The target is a DUF960 domain-containing protein: MFTSKWYATRGIATEVGLDIQLTLWSMIDKRKKIGIEVDYLQVFELSINSKDGISVQKVIHRQECPPAIATYFLPIIETPIEMTIWAMDSEEYCMMLLPEEY

The starting nanobody, numbered sequentially along its chain, is: EVQLVESGGGLVQAGGSLRLFCAASGFTFSDYNMAWLRQAPGKRREWVAVITSGGRTYYADSVKDRFTISRDNAKNTVSLQMNSLKPEDTAIYFCAAGSSNTNSHEEDSAHWGQGTQVTVSS

Here is the predicted structure of the unmutated complex.
Amino acid sequence: MFTSKWYATRGIATEVGLDIQLTLWSMIDKRKKIGIEVDYLQVFELSINSKDGISVQKVIHRQECPPAIATYFLPIIETPIEMTIWAMDSEEYCMMLLPEEY
Amino acid sequence: EVQLVESGGGLVQAGGSLRLFCAASGFTFSDYNMAWLRQAPGKRREWVAVITSGGRTYYADSVKDRFTISRDNAKNTVSLQMNSLKPEDTAIYFCAAGSSNTNSHEEDSAHWGQGTQVTVSS
């Protein structure tokens, strides 16, 4: 699962900073490293956590089977965004995409 | 100081192939993610391929199955094999470096070379 080449759709490539994209891929690798079996569909809910004028990228990384959820706060991300992003394993390749691009 | 020098560009017919090279110096090359970006006239710069410090490859879908990024850590080089070229691939191609930490980087516009022109005629 998620061992093949990574690809990004046009929507991901143009709307999402490369720093965010690489961080999301690393979250999948981290889930594998801690021994959680990864599902073919990884879901990332990106939101902006604002407090006292400081904005931080929040990411909820979830999957259905087995159920898993992790929450990250990423102060290193320069330009936080709000959107839902998917990563899908299709055996021969892995694609990062927006849900509307499916 | 980071230095990246691109080469291998040129004029090619649609359907043809080119191989780009990037020579890197001024940093511990094996610790860095490396990328190819391109900029067509009148368009924003866009990334097309990344190879991580661990050797994972990542591509924009527009070049899927046509472009291959590779690195040689012994020679401090990155290459981009471009096959089945289309007129839409016409652009200046830039090599860029980022750190192994996903946000600890100098991948923005200040850390690429002069670029190499690729022109694909129809």

All structures and effects on binding described here are predictions from computer models, not measurements.

The first step mutates D to K at position 108, in the binder's CDR3, where the aspartate has no stable contact with the target. Predicted binding is much stronger, and the variant becomes the working design. K108 lies against target E78, and binder R56 gains a salt bridge with target D29 while losing a hydrogen bond to the backbone of target T3. Replacing a negative charge with a positive one beside a glutamate probably explains the gain.

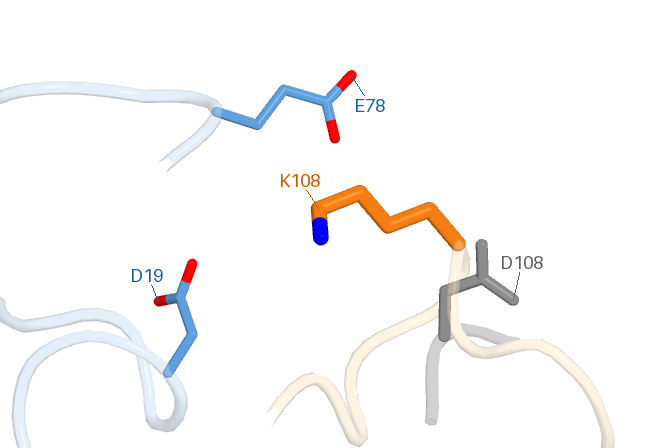
D to K at position 108 near target D19 and E78, with the old side chain gray, the new one orange and target residues blue. Throughout, dashed lines are the polar contacts of just the one model drawn; the text goes by what most predictions agree on, which may be fewer bonds.

Step 2 changes T to Y at position 57 in CDR2, where the threonine shares a backbone hydrogen bond with target W6. The variant ranks far worse and is dropped. It cannot be placed reliably on the target, so there are no contacts to explain the loss.

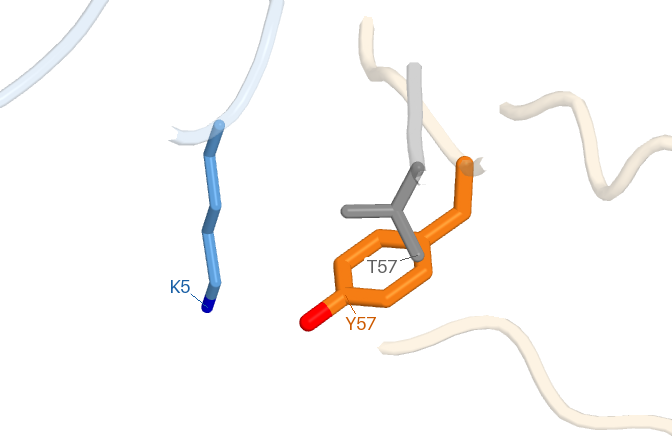
T to Y at position 57, beside target K5.

Step 3 combines T to E at position 57 with K to Y at position 108. The threonine pairs with the backbone of target W6, and the lysine touches target E78. The ranking is essentially unchanged, and the working design stays as it is. E57 keeps the backbone bond and forms a salt bridge with target K5, Y108 rests on target L18 and L22, and binder Y58 gains a hydrogen bond to target W25. These gains may offset the loss of the lysine, but the two mutations cannot be judged separately.

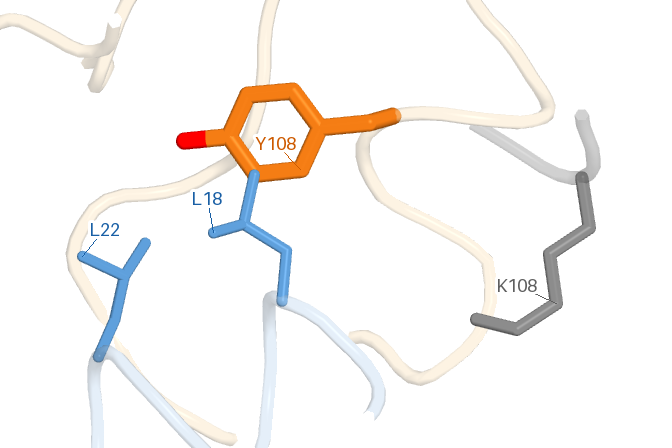
K to Y at position 108 near target L18 and L22, with the old binder laid onto the new pose.

In step 4, the mutation is V to F at position 50, a CDR2 residue that sits against L18 and L22 on a target helix. This is computed to be highly unfavorable, so valine is retained. No dependable binding pose emerges. A phenyl ring may be too bulky for the space that valine fills against the two leucines.

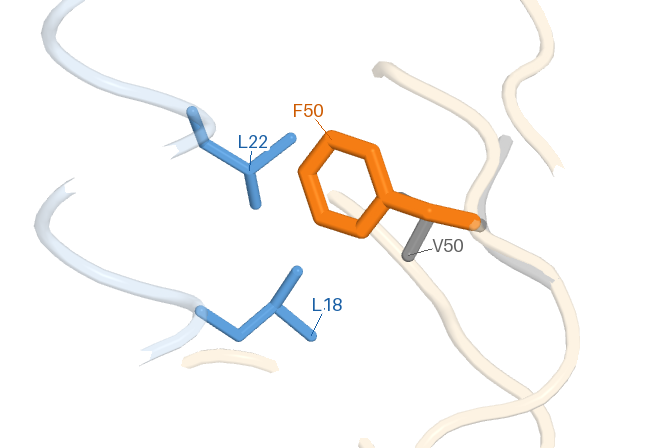
V to F at position 50 near target L18 and L22, with the variant laid onto the earlier pose.

Step 5 changes Y to L at position 58 in CDR2. The tyrosine contacts target W6, Y7 and A8 on a strand and L18, Q21, L22 and W25 on the helix, and it hydrogen-bonds to Q21. The variant comes out far behind in the prediction and is set aside. Its placement is uncertain, but leucine probably lacks the reach and flat surface needed to span strand and helix, and its side chain cannot form a hydrogen bond.

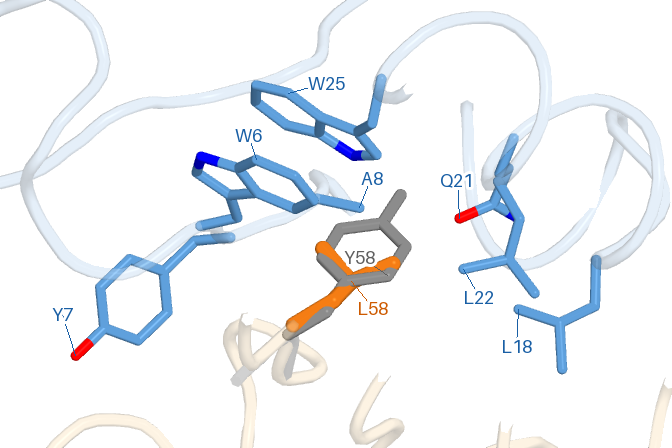
Y to L at position 58, among target W6, Y7, A8, L18, Q21, L22 and W25.

Step 6 makes two CDR3 mutations, H to L at position 105 and E to G at position 106. The histidine has no lasting target contact, and the glutamate only grazes target L18. Predicted binding is stronger, and both join K108 in the working design. L105 covers target L18 and L22, while G106 lightly touches target D19 and E78. The backbones of binder E107, K108 and S109 now hydrogen-bond to target E78, although binder R56 loses its salt bridge. Leucine plausibly suits the nonpolar helix face, and glycine may let the loop settle while removing a charge from an acidic neighborhood.

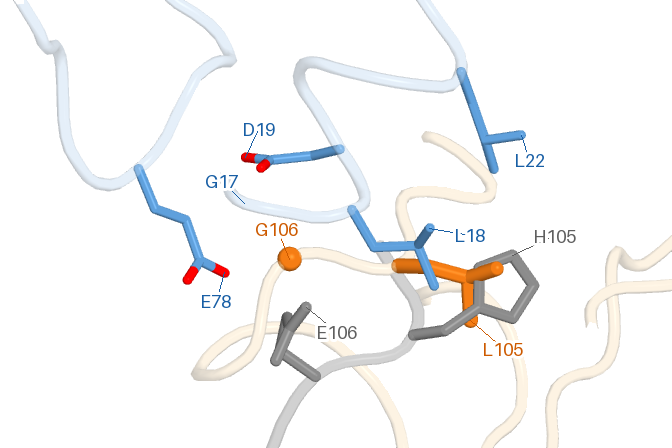
H to L at position 105 and E to G at position 106, near target G17, L18, D19, L22 and E78.

Step 7 mutates Y to I at position 59 in CDR2. The tyrosine forms backbone hydrogen bonds with target W6 and A8 and leans on target Y7. The variant ranks much worse and is not kept. Isoleucine makes the same contacts, so these do not explain the result, though a compact branched side chain may cover target Y7 less well than a ring.

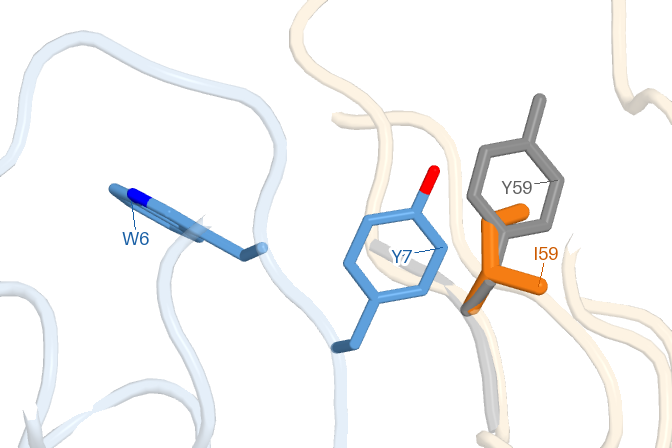
Y to I at position 59, beside target W6 and Y7.

Step 8 pairs R to H at position 56, in CDR2, with G to Y at position 106. In the working design, the arginine lies on target W6 and the glycine brushes target D19 and E78. The pair is computed to be unfavorable and is discarded. H56 still meets target W6, and Y106 just reaches target L18, but the backbone bonds from binder residues 107 to 109 to target E78 disappear. Losing glycine may reshape the loop, although the arginine replacement could also contribute.

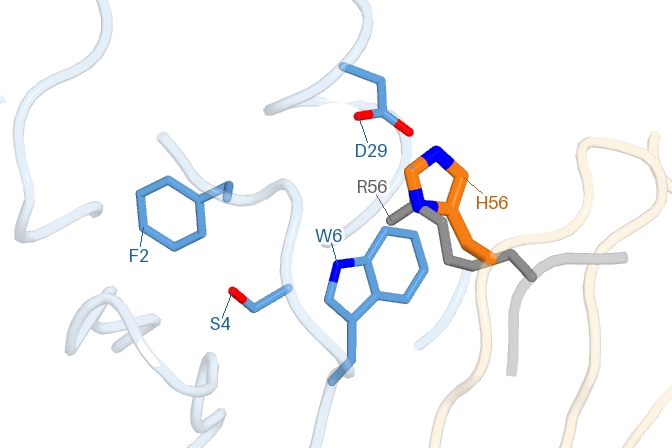
R to H at position 56, near target F2, S4, W6 and D29.

In step 9, the mutations are R to M at position 56 and G to R at position 106, again replacing the residues on target W6 and beside target D19 and E78. Predicted binding is weaker, and neither is carried forward. M56 preserves the contact with target W6, and R106 rests against target D19 and I76. The loop's backbone bonds to target E78 are lost again, which suggests that even a side chain of complementary charge disturbs the shape that glycine allows. The share owed to position 56 is unknown.

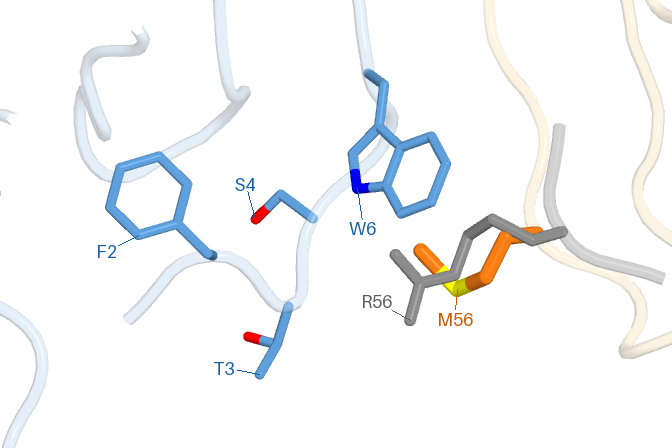
R to M at position 56, near target F2, T3, S4 and W6.

Step 10 changes Y to D at position 58, replacing the ring that spans the target's strand and helix and bonds to target Q21. The variant ranks far worse, leaving the working design unchanged. The prediction settles on no reliable complex. A short, charged side chain would probably be costly to bury among the target's tryptophans and leucines.

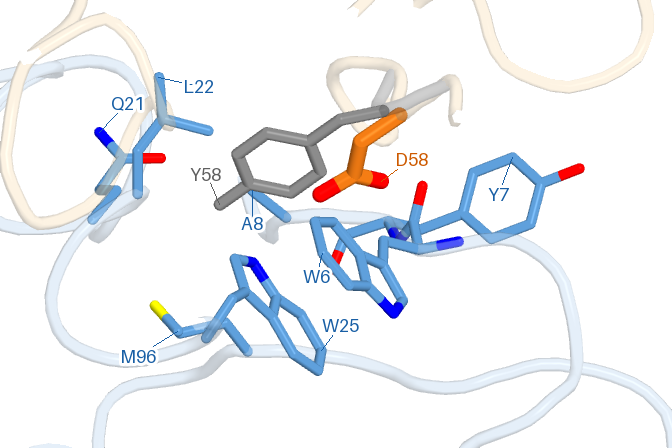
Y to D at position 58, laid onto the earlier pose, near target W6, Y7, A8, Q21, L22, W25 and M96.

Step 11 combines A to Y at position 35, in CDR1, with Y to I at position 58. The alanine has no consistent target contact, whereas the tyrosine bridges strand and helix. This combination falls far behind in the prediction and is dropped. Y35 reaches target L18 and L22, and binder R56 regains its salt bridge, but I58 retains only target W6 and W25. Binder L105 also loses target L18, and binder E107 and K108 lose their backbone bonds to target E78. The new ring apparently cannot make up for the one removed, and it may displace CDR3.

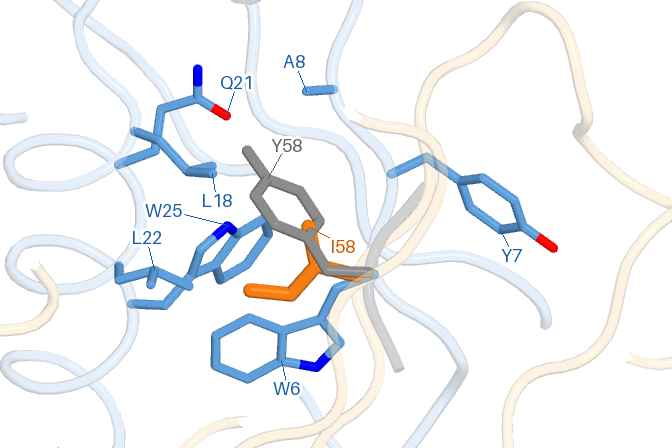
Y to I at position 58, among target W6, Y7, A8, L18, Q21, L22 and W25.

Step 12 introduces E to D at position 107 and S to D at position 109. Both original residues hydrogen-bond to target E78 through their backbones, and the serine also does so through its side chain. Predicted binding is about the same, and the mutations are not adopted. D107 only skims target E78, D109 makes no stable contact, and binder K108 loses its backbone bond. These hydrogen bonds therefore seem to add little, so their loss alone may not explain steps 8 and 9.

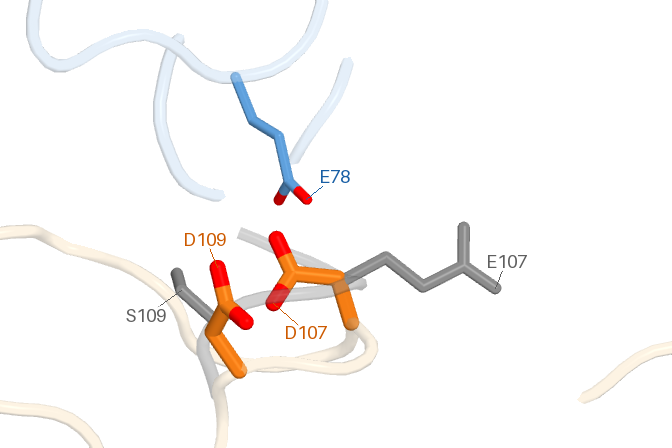
E to D at position 107 and S to D at position 109, beside target E78.

Step 13 mutates L to K at position 105, where the leucine covers target L18 and L22. The change is computed to be unfavorable, so leucine stays. K105 finds no steady partner, and the backbone bonds from binder residues 107 to 109 to target E78 are lost. This single mutation supports the idea that a nonpolar side chain here anchors CDR3 on the helix.

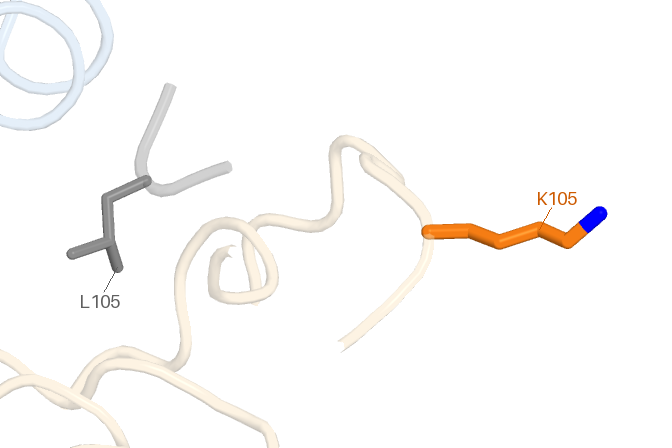
L to K at position 105, with the old binder laid onto the new pose and no target residue close enough to draw.

In step 14, Y to G at position 58 accompanies G to N at position 106. The tyrosine lies between the target's strand and helix, and the glycine lightly contacts target D19 and E78. Predicted binding is far weaker, and the variant is set aside. G58 scarcely reaches target W6, which binder V50 now touches. N106 lies against target E78, but the loop's backbone bonds to that residue vanish. The gap left by the ring is probably the larger cost, given the single mutations at position 58.

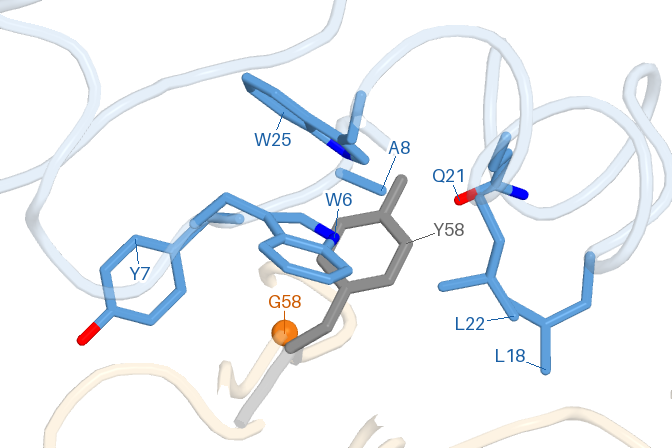
Y to G at position 58, among target W6, Y7, A8, L18, Q21, L22 and W25.

Step 15 joins Y to Q at position 58 with S to K at position 104. The tyrosine bonds to target Q21 amid its nonpolar contacts, and the CDR3 serine only grazes target D19. The variant ranks much worse and is discarded. Its position on the target is unresolved. Glutamine can form hydrogen bonds but presumably cannot replace the aromatic surface, and the effect of K104 is not isolated.

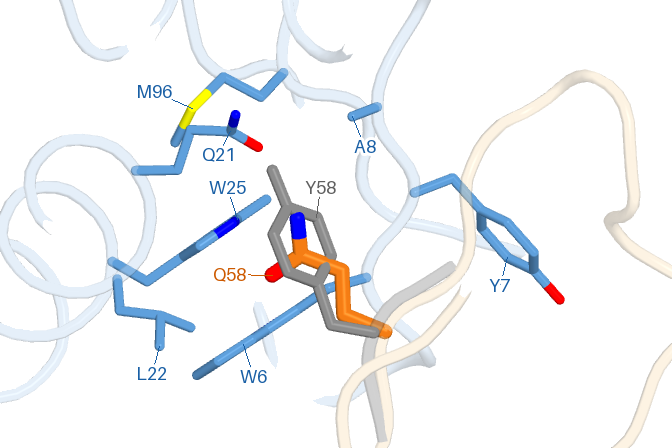
Y to Q at position 58, laid onto the earlier pose, near target W6, Y7, A8, Q21, L22, W25 and M96.

Step 16 makes Y to W at position 58 and T to Y at position 102. The tyrosine spans strand and helix, and the CDR3 threonine contacts target I76. Together they are computed to be strongly unfavorable, and neither is kept. W58 touches target W6, L22 and W25 and still bonds to Q21, but it no longer contacts target Y7, A8 or L18. Binder V50 loses target L22, while Y102 stays on target I76. The larger ring system seems to fit this site poorly, although Y102 may share the cost.

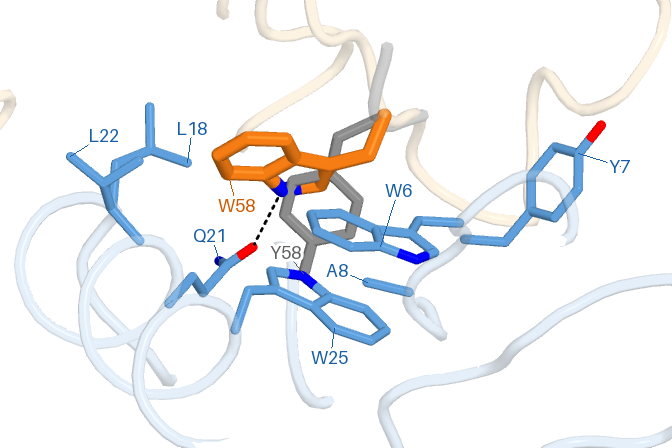
Y to W at position 58, among target W6, Y7, A8, L18, Q21, L22 and W25.

Step 17 pairs T to F at position 57 with T to S at position 102. In the working design, T57 only brushes target K5 and W6, and T102 rests on target I76. The pair comes out ahead in the prediction and enters the working design. F57 lies along target K5 and forms a backbone hydrogen bond with target W6, S102 makes slight contact with target I76, and binder R56 recovers its salt bridge with target D29. The ring may steady CDR2 against the lysine's nonpolar stem, but neither mutation is tested alone. The contacts do not explain why the similar tyrosine ranks so poorly in step 2; its hydroxyl or the different CDR3 could matter.

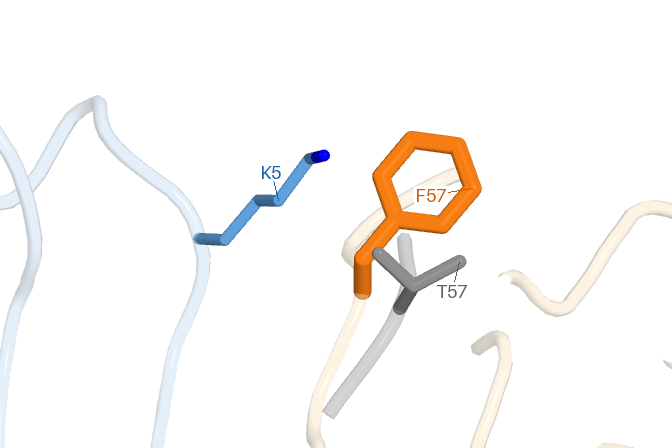
T to F at position 57, beside target K5.

Step 18 changes R to I at position 56. The arginine now hydrogen-bonds to the backbone of target F2, lies on target W6 and forms a salt bridge with target D29, despite the nearby positive charge of target K32. Predicted binding is much weaker, so arginine is retained. I56 keeps only the W6 contact. Binder F57 loses its contact with target K5 and its backbone bond, and binder K64 leaves target Y93. Elsewhere, binder R44 gains a salt bridge with target E15 and binder W47 a hydrogen bond to target Q21, while binder R38 approaches the like-charged target R10. The arginine's polar contacts probably help hold CDR2 in place, and the interface appears to shift without them.

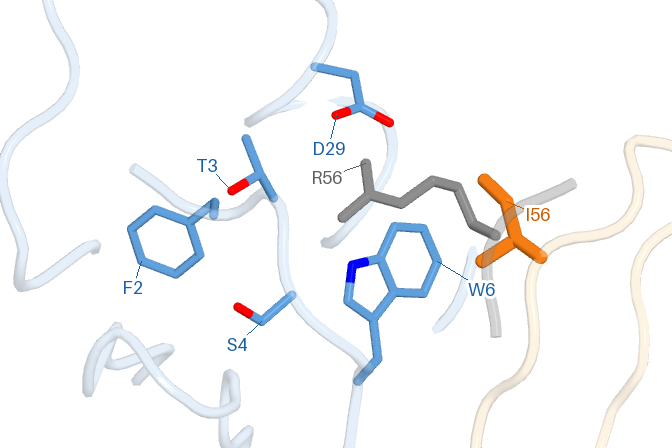
R to I at position 56, near target F2, T3, S4, W6 and D29.

The best design overall is the one from step 17, which carries F57, S102, L105, G106 and K108. It ranks far better than the start, and its interface is predicted with confidence. Its sequence is: EVQLVESGGGLVQAGGSLRLFCAASGFTFSDYNMAWLRQAPGKRREWVAVITSGGRFYYADSVKDRFTISRDNAKNTVSLQMNSLKPEDTAIYFCAAGSSNSNSLGEKSAHWGQGTQVTVSS

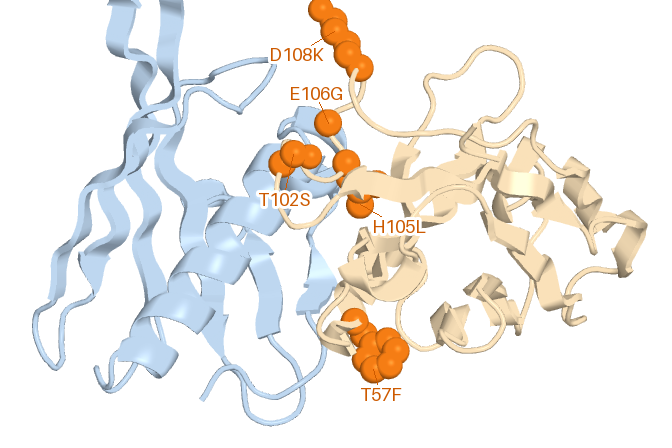
The final complex, with the target pale blue, the binder pale orange and the side chains that differ from the start shown as orange spheres.

The predictions favor a binder that pairs its backbone with the target strand from W6 to A8 and covers the helix face around target L18 and L22. Binder F57, Y59 and D61 supply the backbone pairing, supported by framework W47 on target A8, A13, L18 and Q21 and framework K64 on target Y7 and Y93. At the center, binder position 58 calls for tyrosine, since every variant that replaces it ranks far worse. Around it, the predictions prefer a small nonpolar valine at 50, tyrosine at 59, and an arginine at 56 that can reach target F2 and D29. Phenylalanine at 57 is favored together with serine at 102.

In CDR3, the predictions favor a nonpolar leucine at 105, accompanied by glycine at 106, and lysine over aspartate at 108 beside target E78. Positions 107 and 109 appear more tolerant. The changes to avoid are a bulky ring at 50, isoleucine at 56 or 59, tyrosine at 57, lysine at 105 and replacement of the tyrosine at 58.